# Reading a minibinder's interface, swap by swap

The starting design is a 63-residue minibinder with three helices, set against a mostly helical surface of its target, a DUF403 domain-containing protein from Pseudomonadota.

Target sequence: MLLGRTASGLYWMYRYIERAENTARIVDAGLRMALTRTSDAPAEWSSVLVSSGADDGYRQKYETYAADTVSDYLLRDRDNPSSVLSCIECARSNARMVRTALTREAWESVNGAWLAIRRALAQPIRASALPAILDEIKRETALILGSFYSTMLRNEIFNFAQIGAFVERADNTARILDVKYHLLLPSVSHVGTILDNYQWESILRCVAAHRSYRWVYDVQYKPMNIADYLILNGRMPRSLRYCYGRVVSSLEHLAKDYGVTHGCHETAAKIKQSLEDNTVERVFKSGLHEFLTDFIAKNNSLGLEIAQAYNFD

Starting design: MSEEARYLYRRYKAVLDYYEFHEGGNPEIARLLARYYRRLDAARTAAELKRVLDEFIGEIREF

Here is the predicted structure of the unmutated complex.
């Protein structure tokens, strides 16, 4: 059986890798939305900070929302614990701690990503350089994920990392939706509303679902279709349902490998079953905001139960 | 192929394999992957392989 410290390091290494990618994607979504404006885009950049959960910290340092200061804060500022640079440093620190559990290729991919991203973010970011920096961050996170997928045995090492990645991803998708839940509410408020297709596009870009949504639904953005896709679609890789399919599968492998089940296994299975049994109509009837805040709380509580069950420090 | 090129091929194929596993059920991504698997298999130098990955990353980031 793995030591709790080793399990914790694998779990948090991949939580931080996922968080770095999510933060970069939110910045990329903001950039793409801001480029469609004929003027400054302070509303778009404010939305990026709120979506990433960084607005409070940002406002302690800055008084205005500008592309260069927002992207600097989210990508390279070490005072922001969720900046890409902070996350990749934490991922590398965890990878170093658990190096003997990693293949050489997996370790080298994390260390190489840290070197490349640190170098790319060494200087304040000009807006003209931002697309290339975002491409480089995406390349490095993709190489980590590919190396881990291709070189790690499907044992407890792999499964602790998978749980970390998908718990983080589920949190991100739920928080993006909850920041903007009012844009998804059904209808009486839609009569004569200016619900901007732009705002719905922003949600979908923040979770890498813009092109895939349009392929599946082939029509204008509809709030219930967006919520159905991002909460309940079992084939959308960043949906809450897909994420919990992966979390439960990985926990089941751990239970089989160790010959023991814990309370966290039942908790995760209940969350997964509730997503599989639900419909978007029921989610809206119970209240979308209440559903999302309840999910975020349950997902965080599951993270604590996993940490306790497997003796994370 | 050089030893460097063989190493890069394995790493870059691993990236495509990861996306195939997680996102290959999306027909648009499946078509993208089929194109990039062919391009990767046709590449012979480290420079060609790096170009294939860079272009793949640029396209997948649009999703």

All complexes here are modeled, and every binding outcome is a prediction drawn from them, not a measurement.

The binder's first helix lies along target A142, L143, G146 and Y149. Its second reaches target W215 and R211, while its third meets target D135, K138 and R139. Each trial alters the parent sequence, meaning the best design so far.

## Trial 1: G58R

Is my colleague right that G58R should bind more poorly than the parent sequence?

Prediction: No, it binds more strongly, and G58R is carried forward. In the binder's third helix, arginine only grazes target D135, as glycine does. Binder R61 gains contact with target K138, while binder H22 loses its hydrogen bond to target Y242. Replacing flexible glycine may steady the helix.

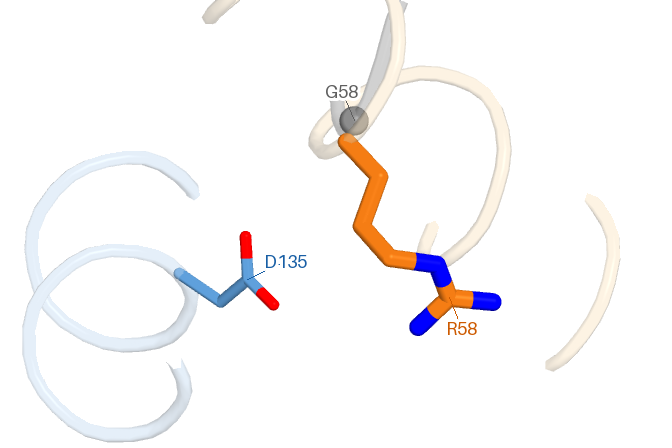
G58R beside target D135, with the old side chain gray, the new one orange and the target blue. Here and below, any dashes link polar atoms that lie close in one sampled model; only those that persist from model to model count as bonds in the text.

## Trial 2: F63S

What would you predict F63S does to target engagement?

Prediction: Probably weaker engagement. The binder's last residue still touches target R211 and adds a backbone hydrogen bond to target H210. Small, polar serine likely cannot replace the broad surface a ring offers arginine.

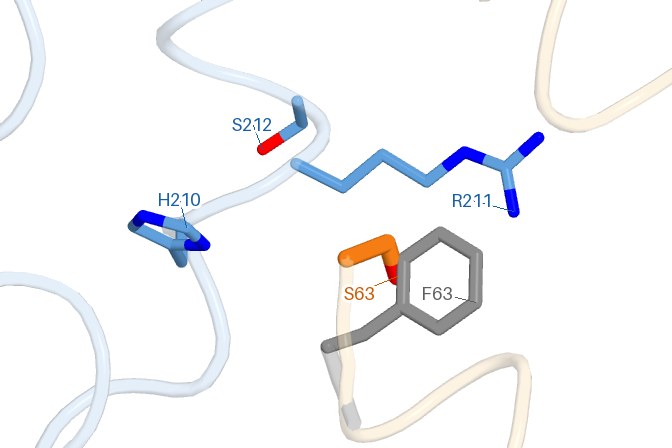
F63S with target H210, R211 and S212.

## Trial 3: F63M

Claim: F63M is a better predicted binder than the parent sequence. Agree or disagree?

Prediction: Disagree; it binds far worse. Methionine keeps the contact with target R211 and forms backbone hydrogen bonds to target H210 and R211. Alongside serine's result, this suggests that the flat aromatic ring matters, though the contacts do not explain the size of the drop.

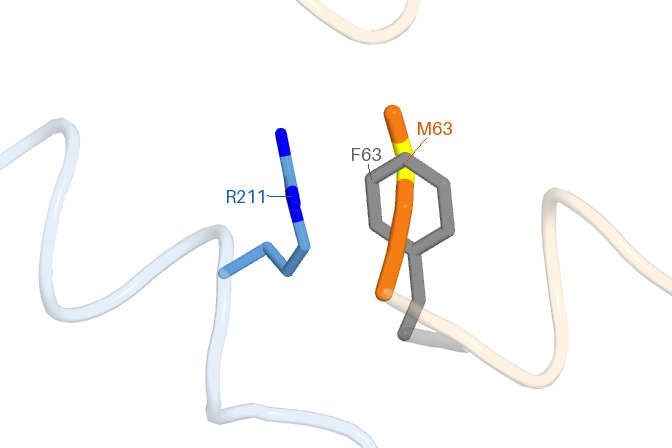
F63M with target R211.

## Trial 4: E28Y/I57L

Could you tell me whether E28Y/I57L improves the expected affinity?

Prediction: No, affinity drops. Binder position 28, in the second helix, trades a salt bridge with target R211 for contact with target W215. In the third helix, leucine keeps target R139 and gains A142 but leaves D135 and K138. Either the lost charge pair or the altered branching could be responsible.

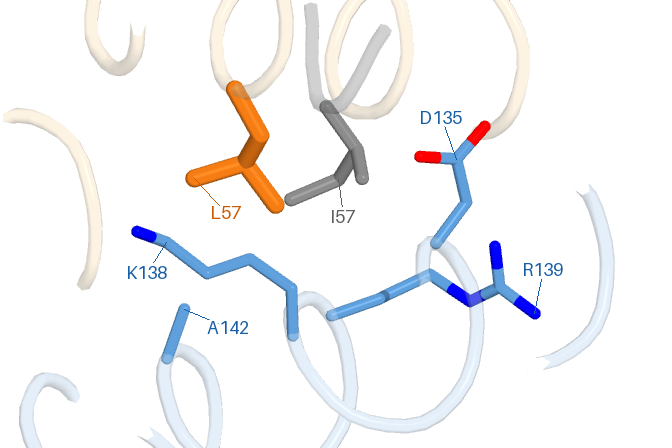
I57L with target D135, K138, R139 and A142.

## Trial 5: A14G/E23M

What does A14G/E23M do to modeled binding?

Prediction: It impairs binding severely, leaving no reliable placement for the binder. In the parent's first helix, A14 rests against target G146, and E23 against target P237. Glycine removes a methyl group and may loosen the helix, while methionine removes a charge; their effects cannot be separated.

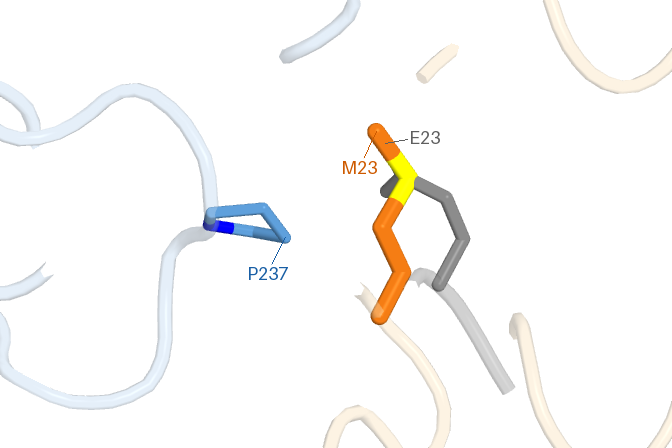
E23M with target P237.

## Trial 6: R11Y/D17E

My colleague expects R11Y/D17E to bind more poorly than the parent sequence. Do you?

Prediction: Yes, far more poorly. In the parent's first helix, R11 lies against target L143, and D17 against target Y149. A rigid ring or a longer acid might disturb that fit, but the variant's position is too uncertain to tell.

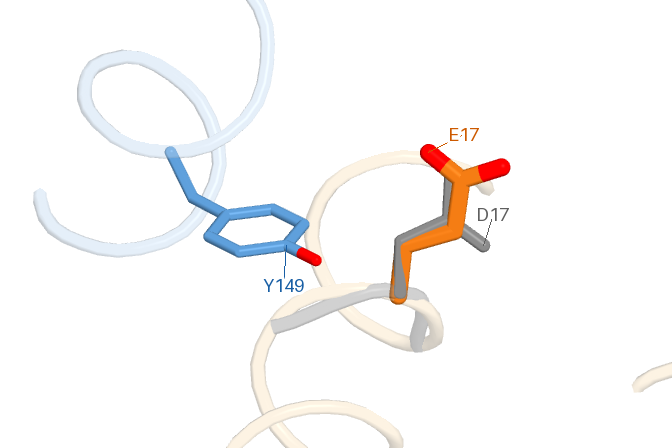
D17E near target Y149, with the variant laid onto the parent's pose.

## Trial 7: P27A/R58M

What consequence for target engagement do you expect from P27A/R58M?

Prediction: Probably much weaker engagement, with no trustworthy bound arrangement. Alanine removes the proline ring that meets target W215 at the start of the binder's second helix. Methionine removes a positive charge near target D135. Either loss could matter.

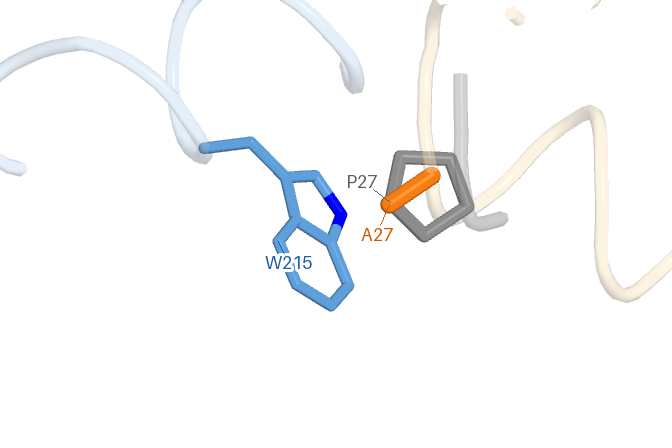
P27A with target W215.

## Trial 8: Y19P

Claim: Y19P should bind better than the parent sequence. Do you agree?

Prediction: Disagree; it binds far worse. Binder Y19 hydrogen-bonds to target K138, whereas proline finds no lasting partner and the binder sits differently. Lacking a backbone amide hydrogen, proline probably distorts the first helix.

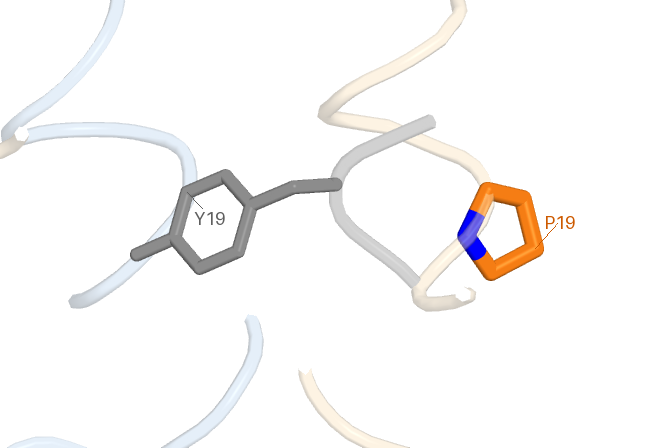
Y19P, with the old binder laid onto the new pose and no target residue close enough to draw.

## Trial 9: R11W/P27V

Would you tell me whether R11W/P27V raises the computed affinity?

Prediction: No, affinity drops sharply, and the binder cannot be placed with confidence. Bulky tryptophan may fit poorly where arginine meets target L143, or valine may be a poor substitute for proline against target W215.

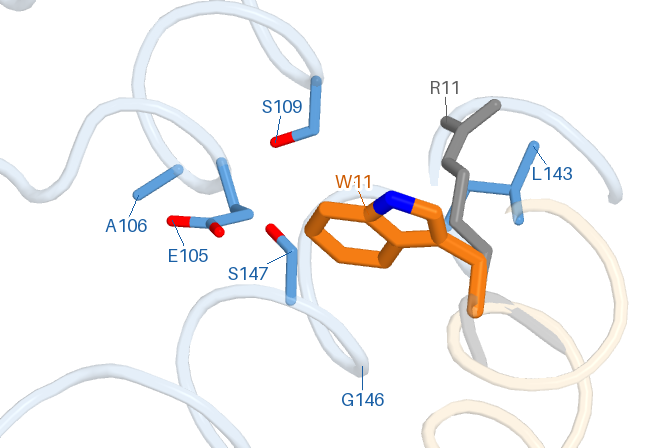
R11W laid onto the parent's pose, with target E105, A106, S109, L143, G146 and S147.

## Trial 10: E23Y

How does E23Y affect predicted binding?

Prediction: It leaves binding about unchanged, so the parent sequence stays. Tyrosine touches target P237 just as glutamate does, and contacts elsewhere are both gained and lost. This end of the binder's first helix apparently does not need a negative charge.

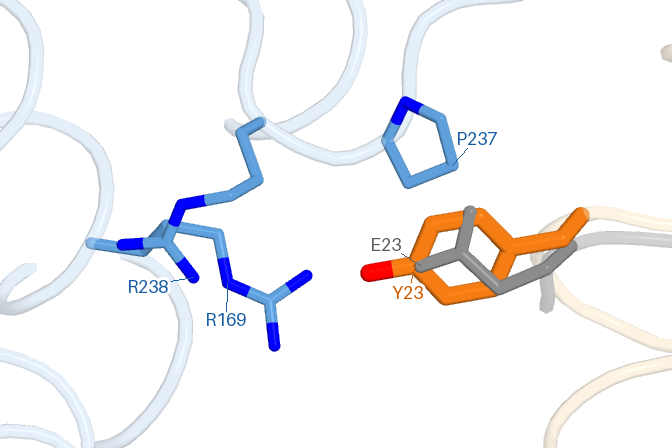
E23Y with target R169, P237 and R238.

## Trial 11: I57V

Is it true, as my colleague predicts, that I57V binds more poorly than the parent sequence?

Prediction: Yes, and by a wide margin. Valine, one carbon smaller, still meets target K138 and R139 but no longer reaches D135. Binder R61 also loses its hydrogen bond to the backbone of target P131. Isoleucine's exact shape may help seat the third helix.

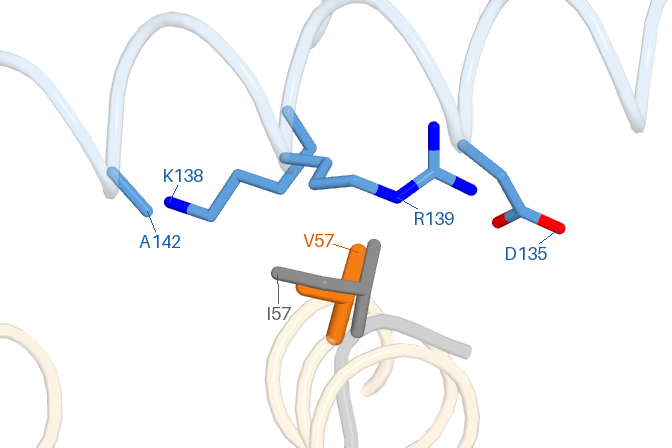
I57V with target D135, K138, R139 and A142.

## Trial 12: Y36F/A46P

Can you predict how Y36F/A46P affects target engagement?

Prediction: Probably weaker engagement. Neither binder position contacts the target consistently, before or after, so the effect is likely indirect. Losing a hydroxyl in the second helix or adding proline to the third could shift the fold; binder R61 does lose its packing against target L134 and K138.

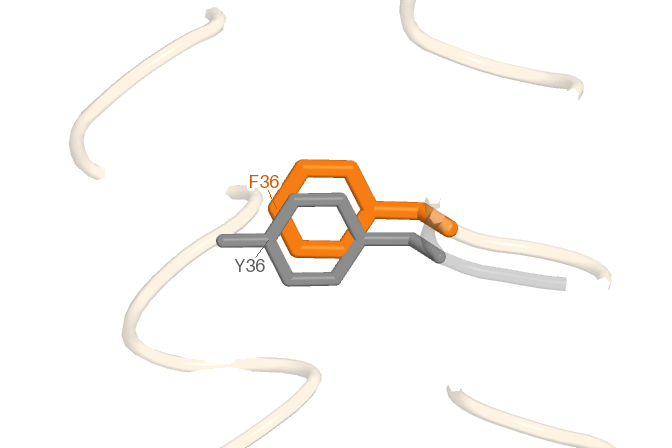
Y36F, with no target residue close enough to draw.

## Trial 13: G25D

Claim: G25D is a better modeled binder than the parent sequence. Agree or disagree?

Prediction: Agree, it binds better, and G25D joins the parent sequence. In the loop after the binder's first helix, glycine has no regular target partner, while aspartate brushes target R235, a plausible charge match. Binder H22 regains its hydrogen bond to target Y242, and binder R58 forms a salt bridge with target D135, so the benefit may be partly indirect.

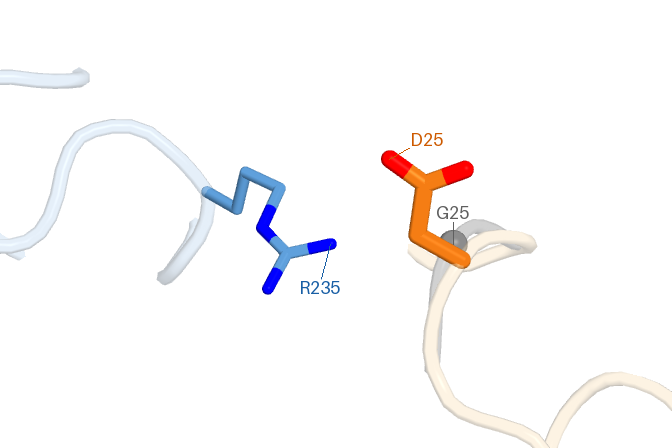
G25D with target R235.

## Trial 14: R11I

May I ask whether R11I improves the predicted affinity?

Prediction: No, affinity falls steeply, and no dependable complex emerges. Arginine can lay its flexible stem against target L143 while keeping its charged tip in water. Isoleucine cannot, nor can the tyrosine and tryptophan tried in paired swaps, which may explain their shared outcome.

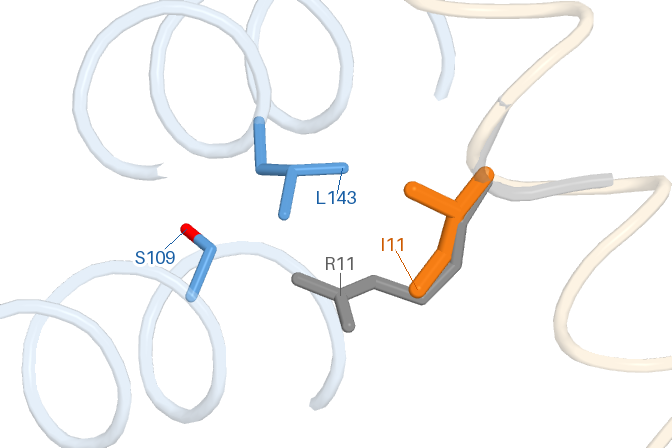
R11I laid onto the parent's pose, with target S109 and L143.

## Trial 15: F21L

Can you explain what F21L does to computed binding?

Prediction: It impairs binding greatly, leaving the binder's placement uncertain. From the first helix, binder F21 presses against target Y149 and R246. Leucine is also hydrophobic but probably lacks the reach and flat face that suit those neighbors.

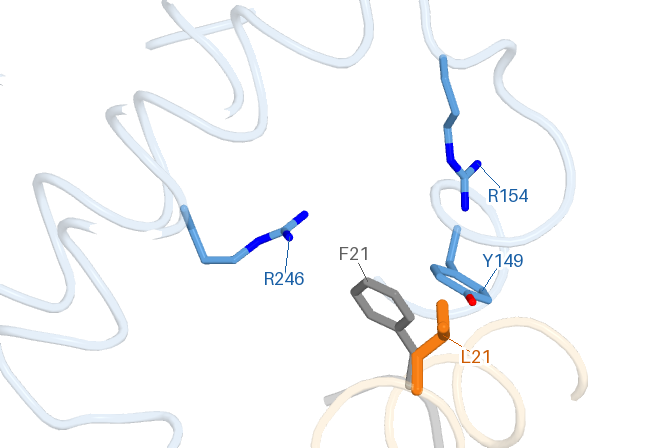
F21L laid onto the parent's pose, with target Y149, R154 and R246.

## Trial 16: R61A

My colleague thinks R61A should bind more poorly than the parent sequence. What is your opinion?

Prediction: Your colleague is right. Although close to the like charge of target R32, binder R61 forms salt bridges with target D28 and D135, hydrogen-bonds to the P131 backbone and leans on L134, D135 and K138. Alanine only skims target K138, probably leaving this patch underfilled.

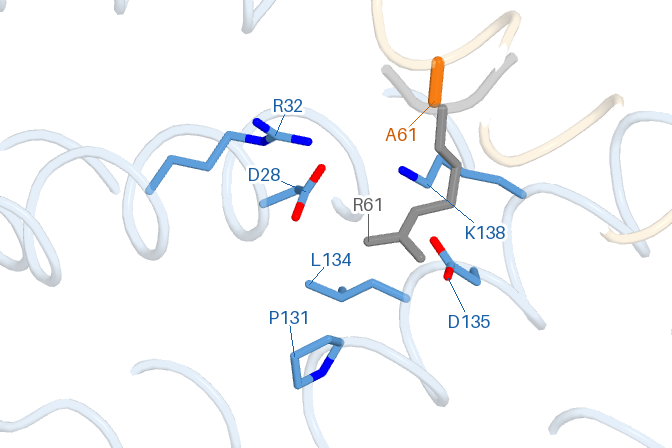
R61A with target D28, R32, P131, L134, D135 and K138.

## Trial 17: L53F/R61F

What do you predict for target engagement with L53F/R61F?

Prediction: Probably stronger engagement, and both third-helix swaps are kept. Binder F53 retains leucine's contact with target R139 and adds L143. Binder F61 gives up arginine's salt bridges, avoids its repulsion with target R32 and settles against target E21, R25 and K138. Aromatic packing may outweigh the lost charge pairs, but neither swap can be credited alone.

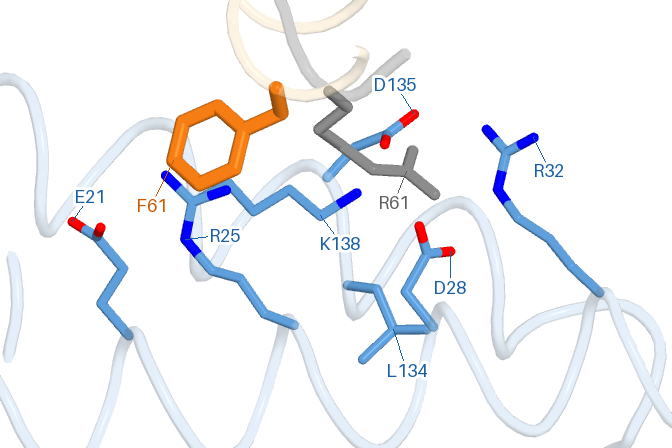
R61F with target E21, R25, D28, R32, L134, D135 and K138.

## The resulting design

The best design overall is G25D/L53F/G58R/R61F. It is predicted to bind far better than the start, with a confidently modeled interface.

Final sequence: MSEEARYLYRRYKAVLDYYEFHEGDNPEIARLLARYYRRLDAARTAAELKRVFDEFIREIFEF

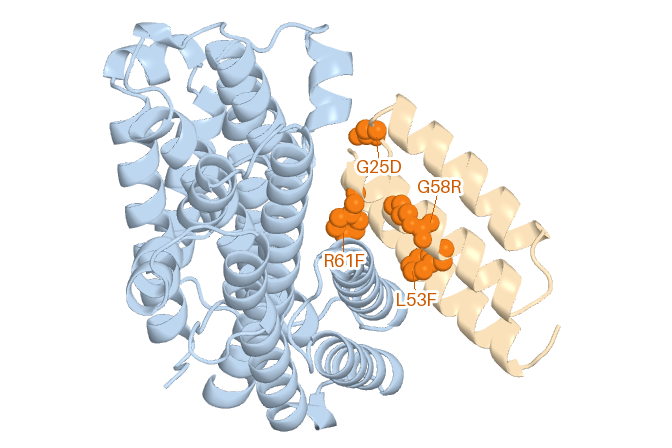
The whole final complex, with the target pale blue, the binder pale orange and side chains that differ from the start as orange spheres.

## What this target wants

Along the binder's first helix, the predictions favor long, flexible R11 against target L143 and aromatic F21 against target Y149. Binder A14, V15, D17 and Y18 line the same face, though none is tested alone. Position 23 accepts glutamate or tyrosine.

In the following loop, they favor aspartate at binder position 25, near target R235. Binder P27 and E28 meet target W215 and R211 and seem worth keeping, on the evidence of paired swaps.

From the third helix onward, they favor isoleucine at binder position 57, arginine at 58 facing target D135, phenylalanines at 53 and 61 as a pair, and a terminal phenylalanine against target R211.

They disfavor proline at binder position 19, alanine at 61, and trimming the side chains at 21, 57 or 63, even when the replacement looks conservative.